# Substitutions in a nanobody designed against a Bacillales alcohol dehydrogenase domain

The surface covered by the nanobody was formed by a short helical stretch and neighbouring loops, and it mixed aromatic, aliphatic and charged side chains. It belonged to an alcohol dehydrogenase catalytic domain-containing protein from Bacillales. All structures and effects on binding were predictions from computer-built interfaces, and none was measured.

Target sequence: MKALKLYGVEDLRYEDNEKPVIESANDVIVKVRATGICGSDTSRYKKMGPYIQGMPFGHEFSGVVDAIGSDVTHVNLGDKVTGCPAIPCYQCEYCLKGEYARCEKLFVIGSYEPGSFAEYVKLPAQNVL

Starting nanobody sequence: QVQLQESGGGLVQAGGSLRLSCAASGTLRDLEYVGWYRQAPGKERELVAGINIRGRTNYADSVKSRFTISRDNAKNTVYLQMNSLKPEDTAVYYCAAVSIRNPYDDYWGQGTQVTVSS

Here is the predicted structure of the unmutated complex.
């Protein structure tokens, strides 16, 4: 798949990247139709540089469900969806209480895992809306 | 609000070592990313090393194998261990961070001078 990959400050490249695959029963893969750019993306491009070399960033998107894991029940293939970009671990004491904003390992799509500046993005079903 | 304070800079001979510290006023768990940047006189600021909330690290090619970034969440501190220092490592070193709670805000320290004499 094609993706926008950051290799350094202001070193953004349009390249082939490995398409995401279902690895967990709660994974959802979305074919990206639109992706937004916010101030944090501009800051990463102009000032901060890549958190992970060559990883696609971006966290605001809409698209169409392309694949679902075996435990996914609230969305179907072909559904028009968006994603909540803050991804909790779903396993810590705060997550088990439903207090996801306090997750001990909370991250944003594109900071630790590949983001939405690509043809496809993978995220947990719980983050798909 | 997060405040960052660098320490551990100084004058060192080539081949020597320094350890920089970046102390955060808030909890380190709210910082999705912490990076060390440097700026030499007359040059643009460059990324030296970064560490994310999950402990993944990134290094500039010029410092790989010589520098090590680490984080201590209990002390709210990120460290840069700088070994085998060279005169070209002379710069002001800045700590910078991005909060997961306030993703539009990046936070920068005041900087600490590192001078490597030949």
């Amino acid at each position: 798949m094609k993706a926008l990959k950051l290799y350094g400050v202001e070193d953004l490249r349009y390249e082939d990247n490995e398409k995401p695959v279902i690895e967990s029963a709660n994974d959802v893969i979305v074919k990206v139709r639109a992706t937004g750019i916010c101030g944090s993306d501009t800051s990463r491009y102009k000032k901060m540089g890549p958190y992970i070399q060559g990883m696609p960033f971006g966290h605001e998107f809409s698209g169409v469900v392309d694949a679902i894991g075996s435990d996914v029940t609230h969305v179907n293939l072909g559904d028009k969806v968006t994603g909540c970009p803050a991804i909790p671990c779903y396993q810590c004491e705060y997550c088990l209480k439903g207090e996801y904003a306090r997750c001990e390992k909370l991250f944003v799509i594109g900071s630790y895992e590949p983001g939405s500046f690509a043809e496809y993005v993978k995220l947990p079903a719980q983050n798909v809306l | 609000q997060v405040q960052l304070q660098e320490s551990g800079g100084g004058l060192v001979q080539a081949g020597g070592s320094l350890r920089l510290s970046c102390a955060a006023s808030g909890t380190l768990r709210d910082l999705e990313y912490v990076g060390w940047y440097r700026q030499a006189p007359g040059k643009e600021r460059e990324l030296v090393a970064g560490i994310n909330i999950r402990g993944r690290t990134n290094y500039a090619d010029s410092v790989k194998s010589r520098f090590t970034i680490s984080r201590d969440n209990a002390k709210n501190t990120v460290y840069l261990q700088m070994n085998s220092l060279k005169p070209e490592d002379t710069a002001v070193y800045y700590c910078a961070a991005v909060s997961i709670r306030n993703p539009y805000d990046d936070y920068w320290g005041q900087g600490t001078q590192v001078t490597v004499s030949s």

Residues were numbered sequentially along each chain, not by an antibody scheme. Every substitution was in the nanobody, and each candidate was built from and compared with the running best, initially the starting design.

(1) R29F replaced a CDR1 arginine that only grazed target Tyr94, Arg102 and Glu104. Predicted binding was essentially unchanged, and the starting design stayed in place. The phenylalanine made just a glancing contact with target Glu104, which suggested that this peripheral position contributed little with either side chain.

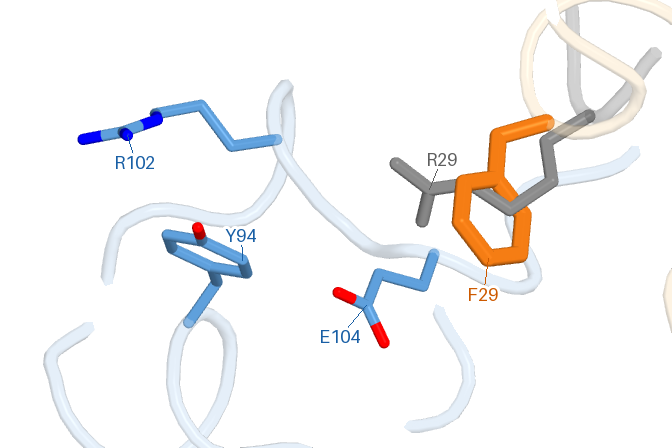
R29F beside target Tyr94, Arg102 and Glu104, with the old side chain in gray, the new one in orange and target residues in blue. Each close-up shows one of several predicted models, with close polar atoms joined by dashes; only those that persist from model to model count as bonds in the text.

(2) Y33L exchanged the CDR1 tyrosine that lay against target Met48 and Tyr51. The candidate was predicted to bind more weakly and was set aside. It could not be placed reliably on the target. Leucine is hydrophobic but has no broad, flat ring, and it may have covered this patch less well.

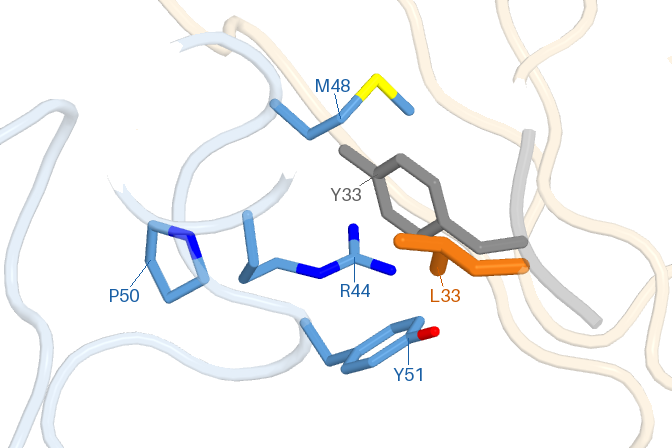
Y33L with target Arg44, Met48, Pro50 and Tyr51.

(3) Y33W, G55D and Y104L were made together. Tyr33 had rested on target Met48 and Tyr51, Gly55 in CDR2 had no consistent partner, and Tyr104 in CDR3 had leaned on target Cys38. The predicted effect was positive, and all three entered the running best. Trp33 kept the contact with target Tyr51, Asp55 brushed target Lys105, Leu104 settled against target Gly39, and nanobody Glu32 also reached Tyr51. A larger aromatic face or an acid near a lysine could have helped, but no substitution could be credited alone.

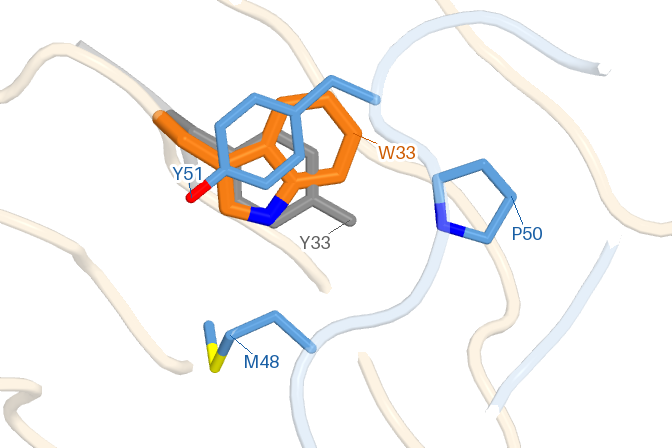
Y33W with target Met48, Pro50 and Tyr51.

(4) This candidate combined E32L, W33Y and N58Y. In CDR1, Glu32 had hydrogen-bonded to target Ser111 and lain against Tyr51, Val108 and Ser111, while Trp33 met Tyr51. Asn58 in CDR2 had also touched target Tyr51 and bonded to the backbone of Pro50. Predicted affinity was far lower, so the running best was retained. No dependable binding arrangement emerged. Altering three neighbours of target Tyr51, two of them hydrogen-bonding residues, probably disturbed that whole region.

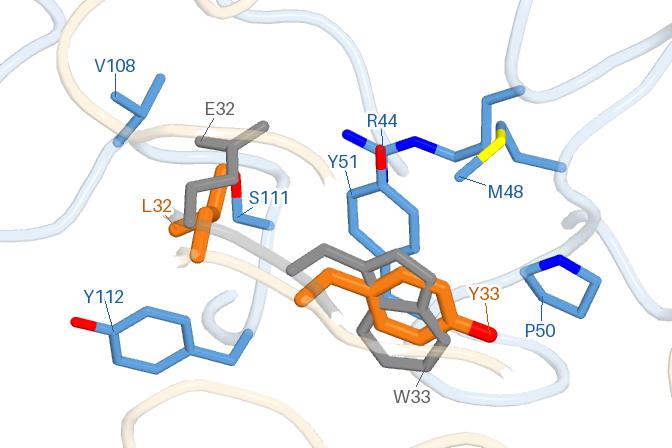
E32L and W33Y with target Arg44, Met48, Pro50, Tyr51, Val108, Ser111 and Tyr112.

(5) E32L was next paired with L104Y. Glu32 had contacted target Tyr51, Val108 and Ser111, and Leu104 had sat against target Gly39. Predicted binding was reduced, and neither substitution was kept. The position of the nanobody was again uncertain. Leucine cannot reproduce the side-chain hydrogen bond to target Ser111, a plausible cause, although the return to tyrosine at 104 may have contributed.

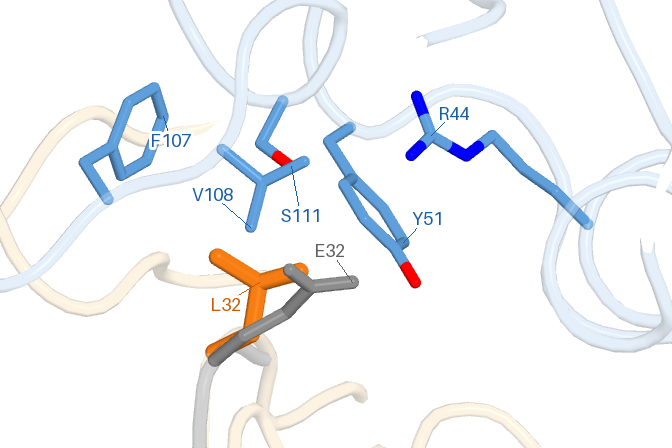
E32L with target Arg44, Tyr51, Phe107, Val108 and Ser111.

(6) R29V and R56P removed two arginines. In the running best, Arg29 formed a salt bridge with target Glu104, and Arg56 in CDR2 lay across target Ile52 and Tyr112. The predicted effect was neutral, and the pair was not adopted. Val29 had no lasting contact, and Pro56 only skimmed Ile52 and Tyr112. Both arginines therefore seemed dispensable, perhaps because exposed contacts gain little over interactions with water.

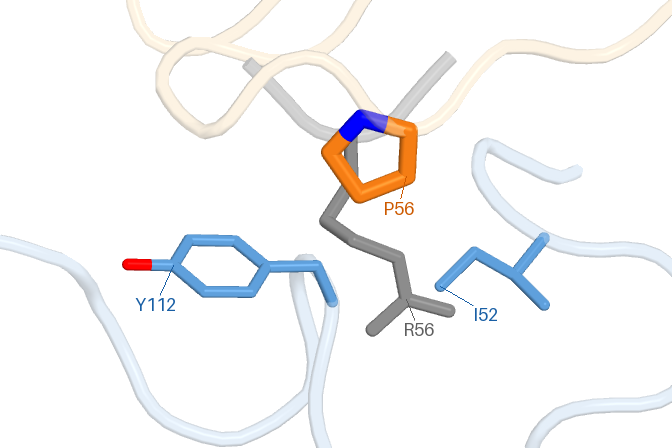
R56P with target Ile52 and Tyr112.

(7) R54Y in CDR2 was accompanied by A96P and P103R in CDR3. Arg54 had hydrogen-bonded to the backbone of target Lys105 and nestled against Lys105, Phe107 and Tyr112. Ala96 and Pro103 had only lightly touched target Met48 and Ser40, respectively. The candidate was predicted to bind much more weakly and was dropped. Its placement was unreliable. Losing the arginine could have accounted for this, as could a proline distorting the base of CDR3 or the added charge at 103.

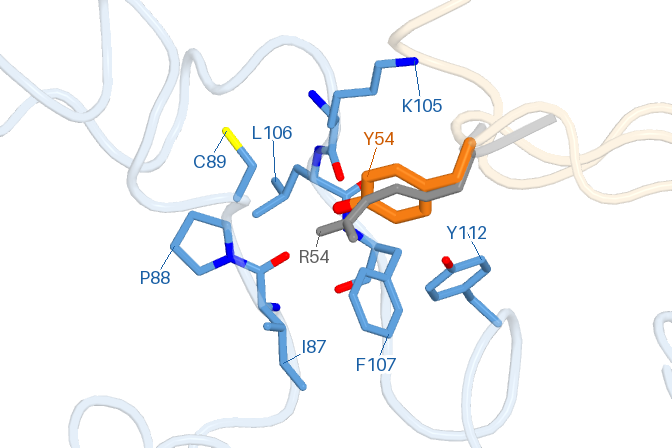
R54Y, with the variant overlaid on the earlier design's pose, beside target Ile87, Pro88, Cys89, Lys105, Leu106, Phe107 and Tyr112.

(8) R101G removed the side chain of a CDR3 arginine that hydrogen-bonded to the backbone of target Ala101. The predicted effect was negative, and Arg101 was retained. Glycine made no persistent contact, and nanobody Ile100 came away from target Phe107, although nanobody Pro103 moved onto target Ser40. The arginine probably tethered the loop, and a flexible glycine may have loosened it further.

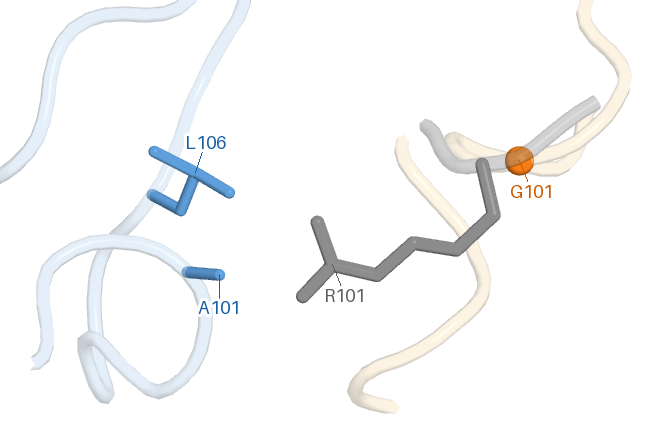
R101G with target Ala101 and Leu106.

(9) N52Q lengthened a CDR2 amide that made only marginal contact with target Ser111 and Tyr112. Predicted affinity was higher, and this candidate became the running best. Gln52 rested against target Tyr112, while nanobody Ala96 and Asp106 closed onto target Met48. The extra methylene probably let the side chain reach the ring while remaining polar.

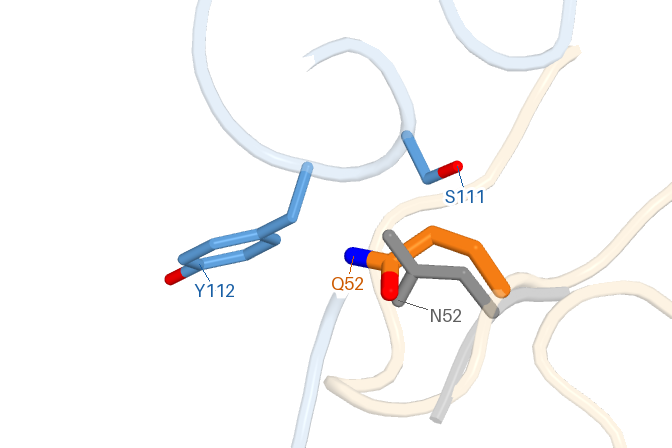
N52Q with target Ser111 and Tyr112.

(10) R56E was combined with L104W. Arg56 had lain on target Ile52 and Tyr112 and now also bonded to the Tyr112 backbone, whereas Leu104 had touched target Gly39. Predicted binding stayed about the same, as did the running best. Glu56 preserved both packing contacts without the hydrogen bond, and Trp104 found no regular partner. Unless the two effects cancelled, position 56 did not need a positive charge and added bulk at 104 offered nothing.

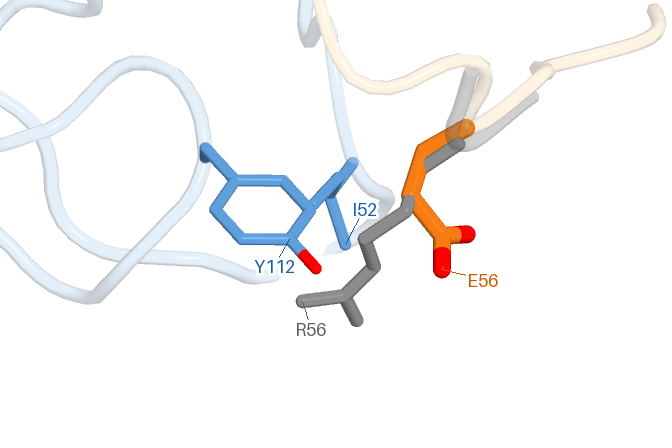
R56E with target Ile52 and Tyr112.

(11) W33Y and A96I altered the residues lying against target Tyr51 and Met48, respectively. Predicted binding was sharply reduced, and both were discarded. The complex could not be modelled with confidence. Tyrosine at 33 had been compatible with the starting interface, so crowding by a branched isoleucine near target Met48 was one possibility, but loss of the tryptophan could also have mattered.

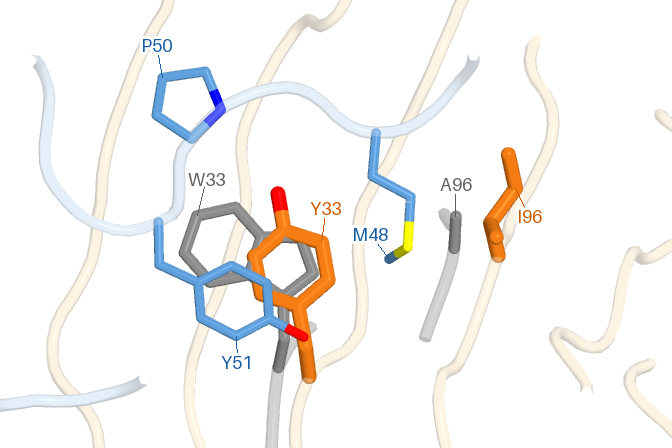
W33Y and A96I with target Met48, Pro50 and Tyr51.

(12) R54K kept the positive charge of the residue that bonded to the target Lys105 backbone and contacted Lys105, Phe107 and Tyr112. The candidate was predicted to bind more weakly, so the arginine stayed. Lys54 still met target Lys105 and Tyr112 but lost the hydrogen bond and Phe107. New contacts from nanobody Gln52 and Asn58 to target Tyr51, and from Gln52 to the Ser111 backbone, did not compensate. The site appeared to suit the flat guanidinium group, which can donate hydrogen bonds while lying against aromatic rings.

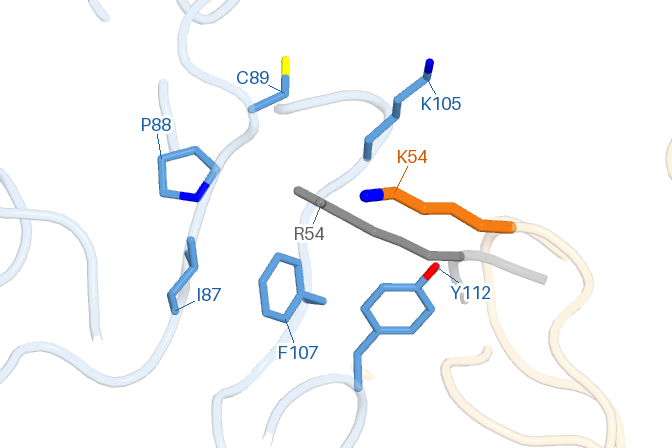
R54K with target Ile87, Pro88, Cys89, Lys105, Phe107 and Tyr112.

(13) W33P and R56I replaced the tryptophan on target Tyr51 and the arginine on target Ile52 and Tyr112. The predicted effect was strongly negative, and the running best stood. No trustworthy complex was obtained. Since position 56 had tolerated other residues, Pro33 was the likelier cause, as it removed the aromatic ring and constrained the backbone, though it was not tested alone.

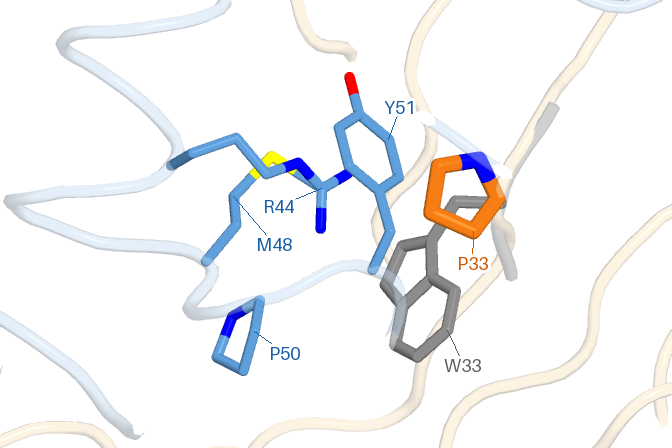
W33P with target Arg44, Met48, Pro50 and Tyr51.

(14) I100Y enlarged a CDR3 residue seated against target Leu106, Phe107 and Val108. Predicted affinity was lower, and the substitution was not kept. Tyr100 held on to Leu106 and Val108 but lost Phe107, while nanobody Arg29 regained its salt bridge with target Glu104. A compact aliphatic side chain probably fitted this hydrophobic patch better than a long, rigid phenol.

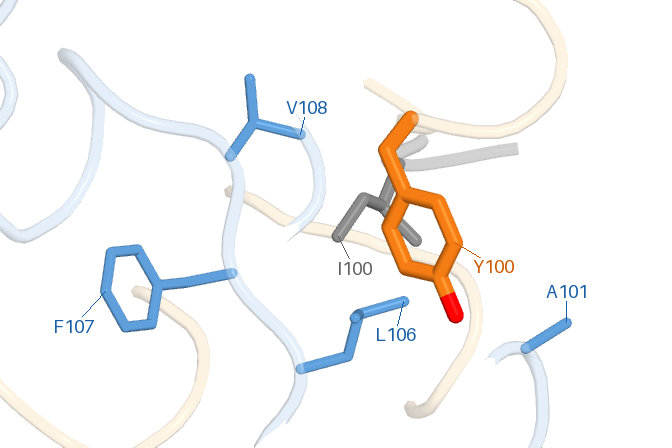
I100Y with target Ala101, Leu106, Phe107 and Val108.

(15) I53F changed the CDR2 isoleucine that rested on target Leu106 and Phe107. Predicted binding was reduced, leaving Ile53 in the running best. Phe53 kept both contacts and added target Lys105, but nanobody Arg54 lost target Phe107 and nanobody Ile100 lost target Val108. Nanobody Gln52 shifted from target Tyr112 to Tyr51 and the Ser111 backbone. The ring seemed to gain its contact by displacing its neighbours.

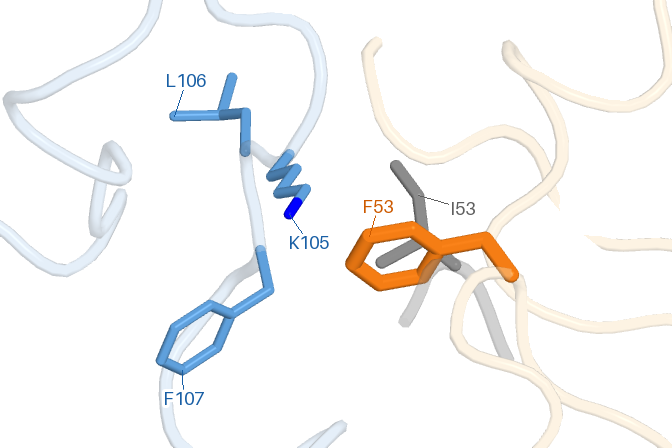
I53F with target Lys105, Leu106 and Phe107.

(16) E32D was made with T57A. Glu32 at this stage formed a salt bridge with target Arg44, hydrogen-bonded to Ser111 and lay against Tyr51 and Ser111. Thr57 in CDR2 had no stable target contact. Predicted affinity fell steeply, and the candidate was rejected. Asp32 retained only the hydrogen bond, and Ala57 remained out of contact. Nanobody Asn58 moved its backbone bond from target Pro50 to Tyr51, and nanobody Ala96 and Asp106 left target Met48. Aspartate was probably too short to span the site, although an indirect effect of T57A could not be excluded.

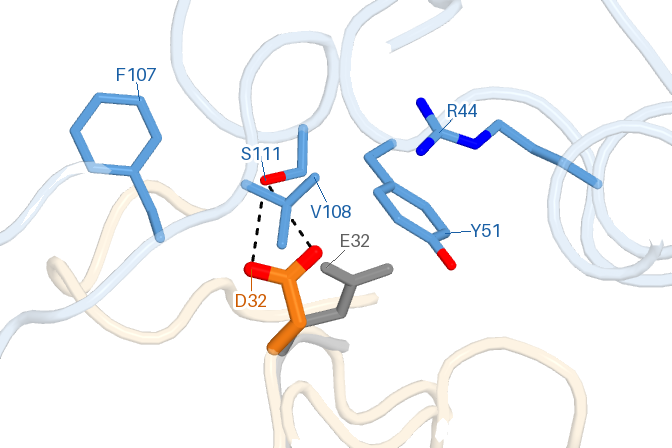
E32D with target Arg44, Tyr51, Phe107, Val108 and Ser111.

(17) N102D and P103A altered adjacent CDR3 residues. Asn102 had no regular partner, and Pro103 only brushed target Ser40. The candidate was predicted to bind more tightly and became the running best. Neither new residue held a target contact, so the benefit was presumably indirect. Nanobody Arg101 gained a hydrogen bond to the target Cys103 backbone, nanobody Leu104 moved from target Gly39 to Ser40, and nanobody Ile53 reached target Lys105. Contacts of Glu32 with target Tyr51 and of Ala96 with target Met48 were lost. The loop may have settled differently, but the roles of the two substitutions were not separated.

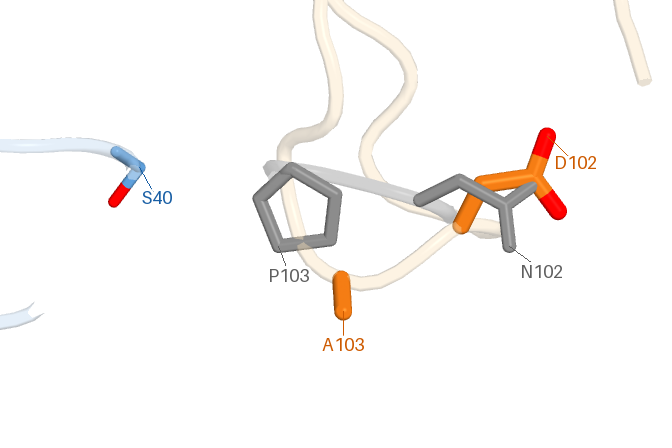
P103A and N102D with target Ser40.

(18) R29Y and D105Y replaced the arginine lying against target Glu104 and a CDR3 aspartate with no sustained target contact. Predicted binding was effectively unchanged, and neither was carried forward. Tyr29 took over the contact with target Glu104, while Tyr105 stayed clear of the target. Position 29 again appeared indifferent to side-chain chemistry.

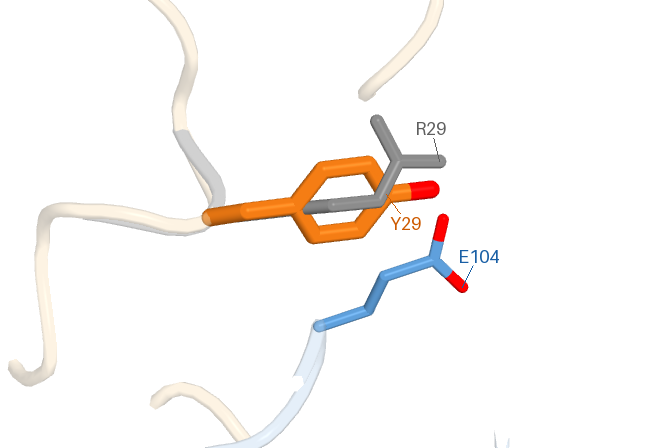
R29Y with target Glu104.

Candidate 17 was the best design overall. It carried Y33W, N52Q, G55D, N102D, P103A and Y104L, had a confidently modelled interface, and was predicted to bind much more tightly than the starting nanobody.

Final nanobody sequence: QVQLQESGGGLVQAGGSLRLSCAASGTLRDLEWVGWYRQAPGKERELVAGIQIRDRTNYADSVKSRFTISRDNAKNTVYLQMNSLKPEDTAVYYCAAVSIRDALDDYWGQGTQVTVSS

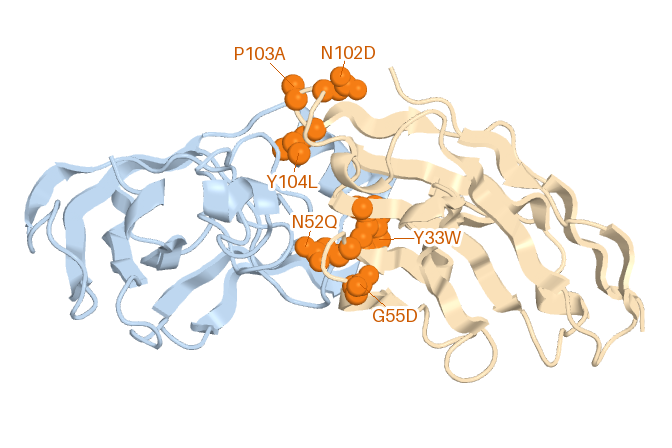
The final complex, with the target in pale blue, the nanobody in pale orange and side chains that differ from the start as orange spheres.

Taken together, the predictions favored a nanobody that combined close hydrophobic packing with hydrogen bonds to the target's loop backbone. Along target residues 101 to 112, single substitutions supported arginine at nanobody positions 54 and 101, isoleucine at 53 and 100, and glutamine at 52 against target Tyr112. Evidence mostly from combined substitutions favored glutamate at 32, bonded to target Ser111 and Val108, and an aromatic residue at 33, with tryptophan on target Tyr51 in the best design. Nanobody Tyr37, Val98, Asp106 and Trp108 surrounded target Met48, and Asp106 paired with target Lys47, but these were never varied. Positions 29 and 56 appeared permissive. The predictions argued against aromatic rings at 53 or 100, replacing Arg54 or Arg101, and leucine at 33. Less certainly, they disfavored shortening or neutralizing Glu32, proline at 33, and proline or isoleucine at 96.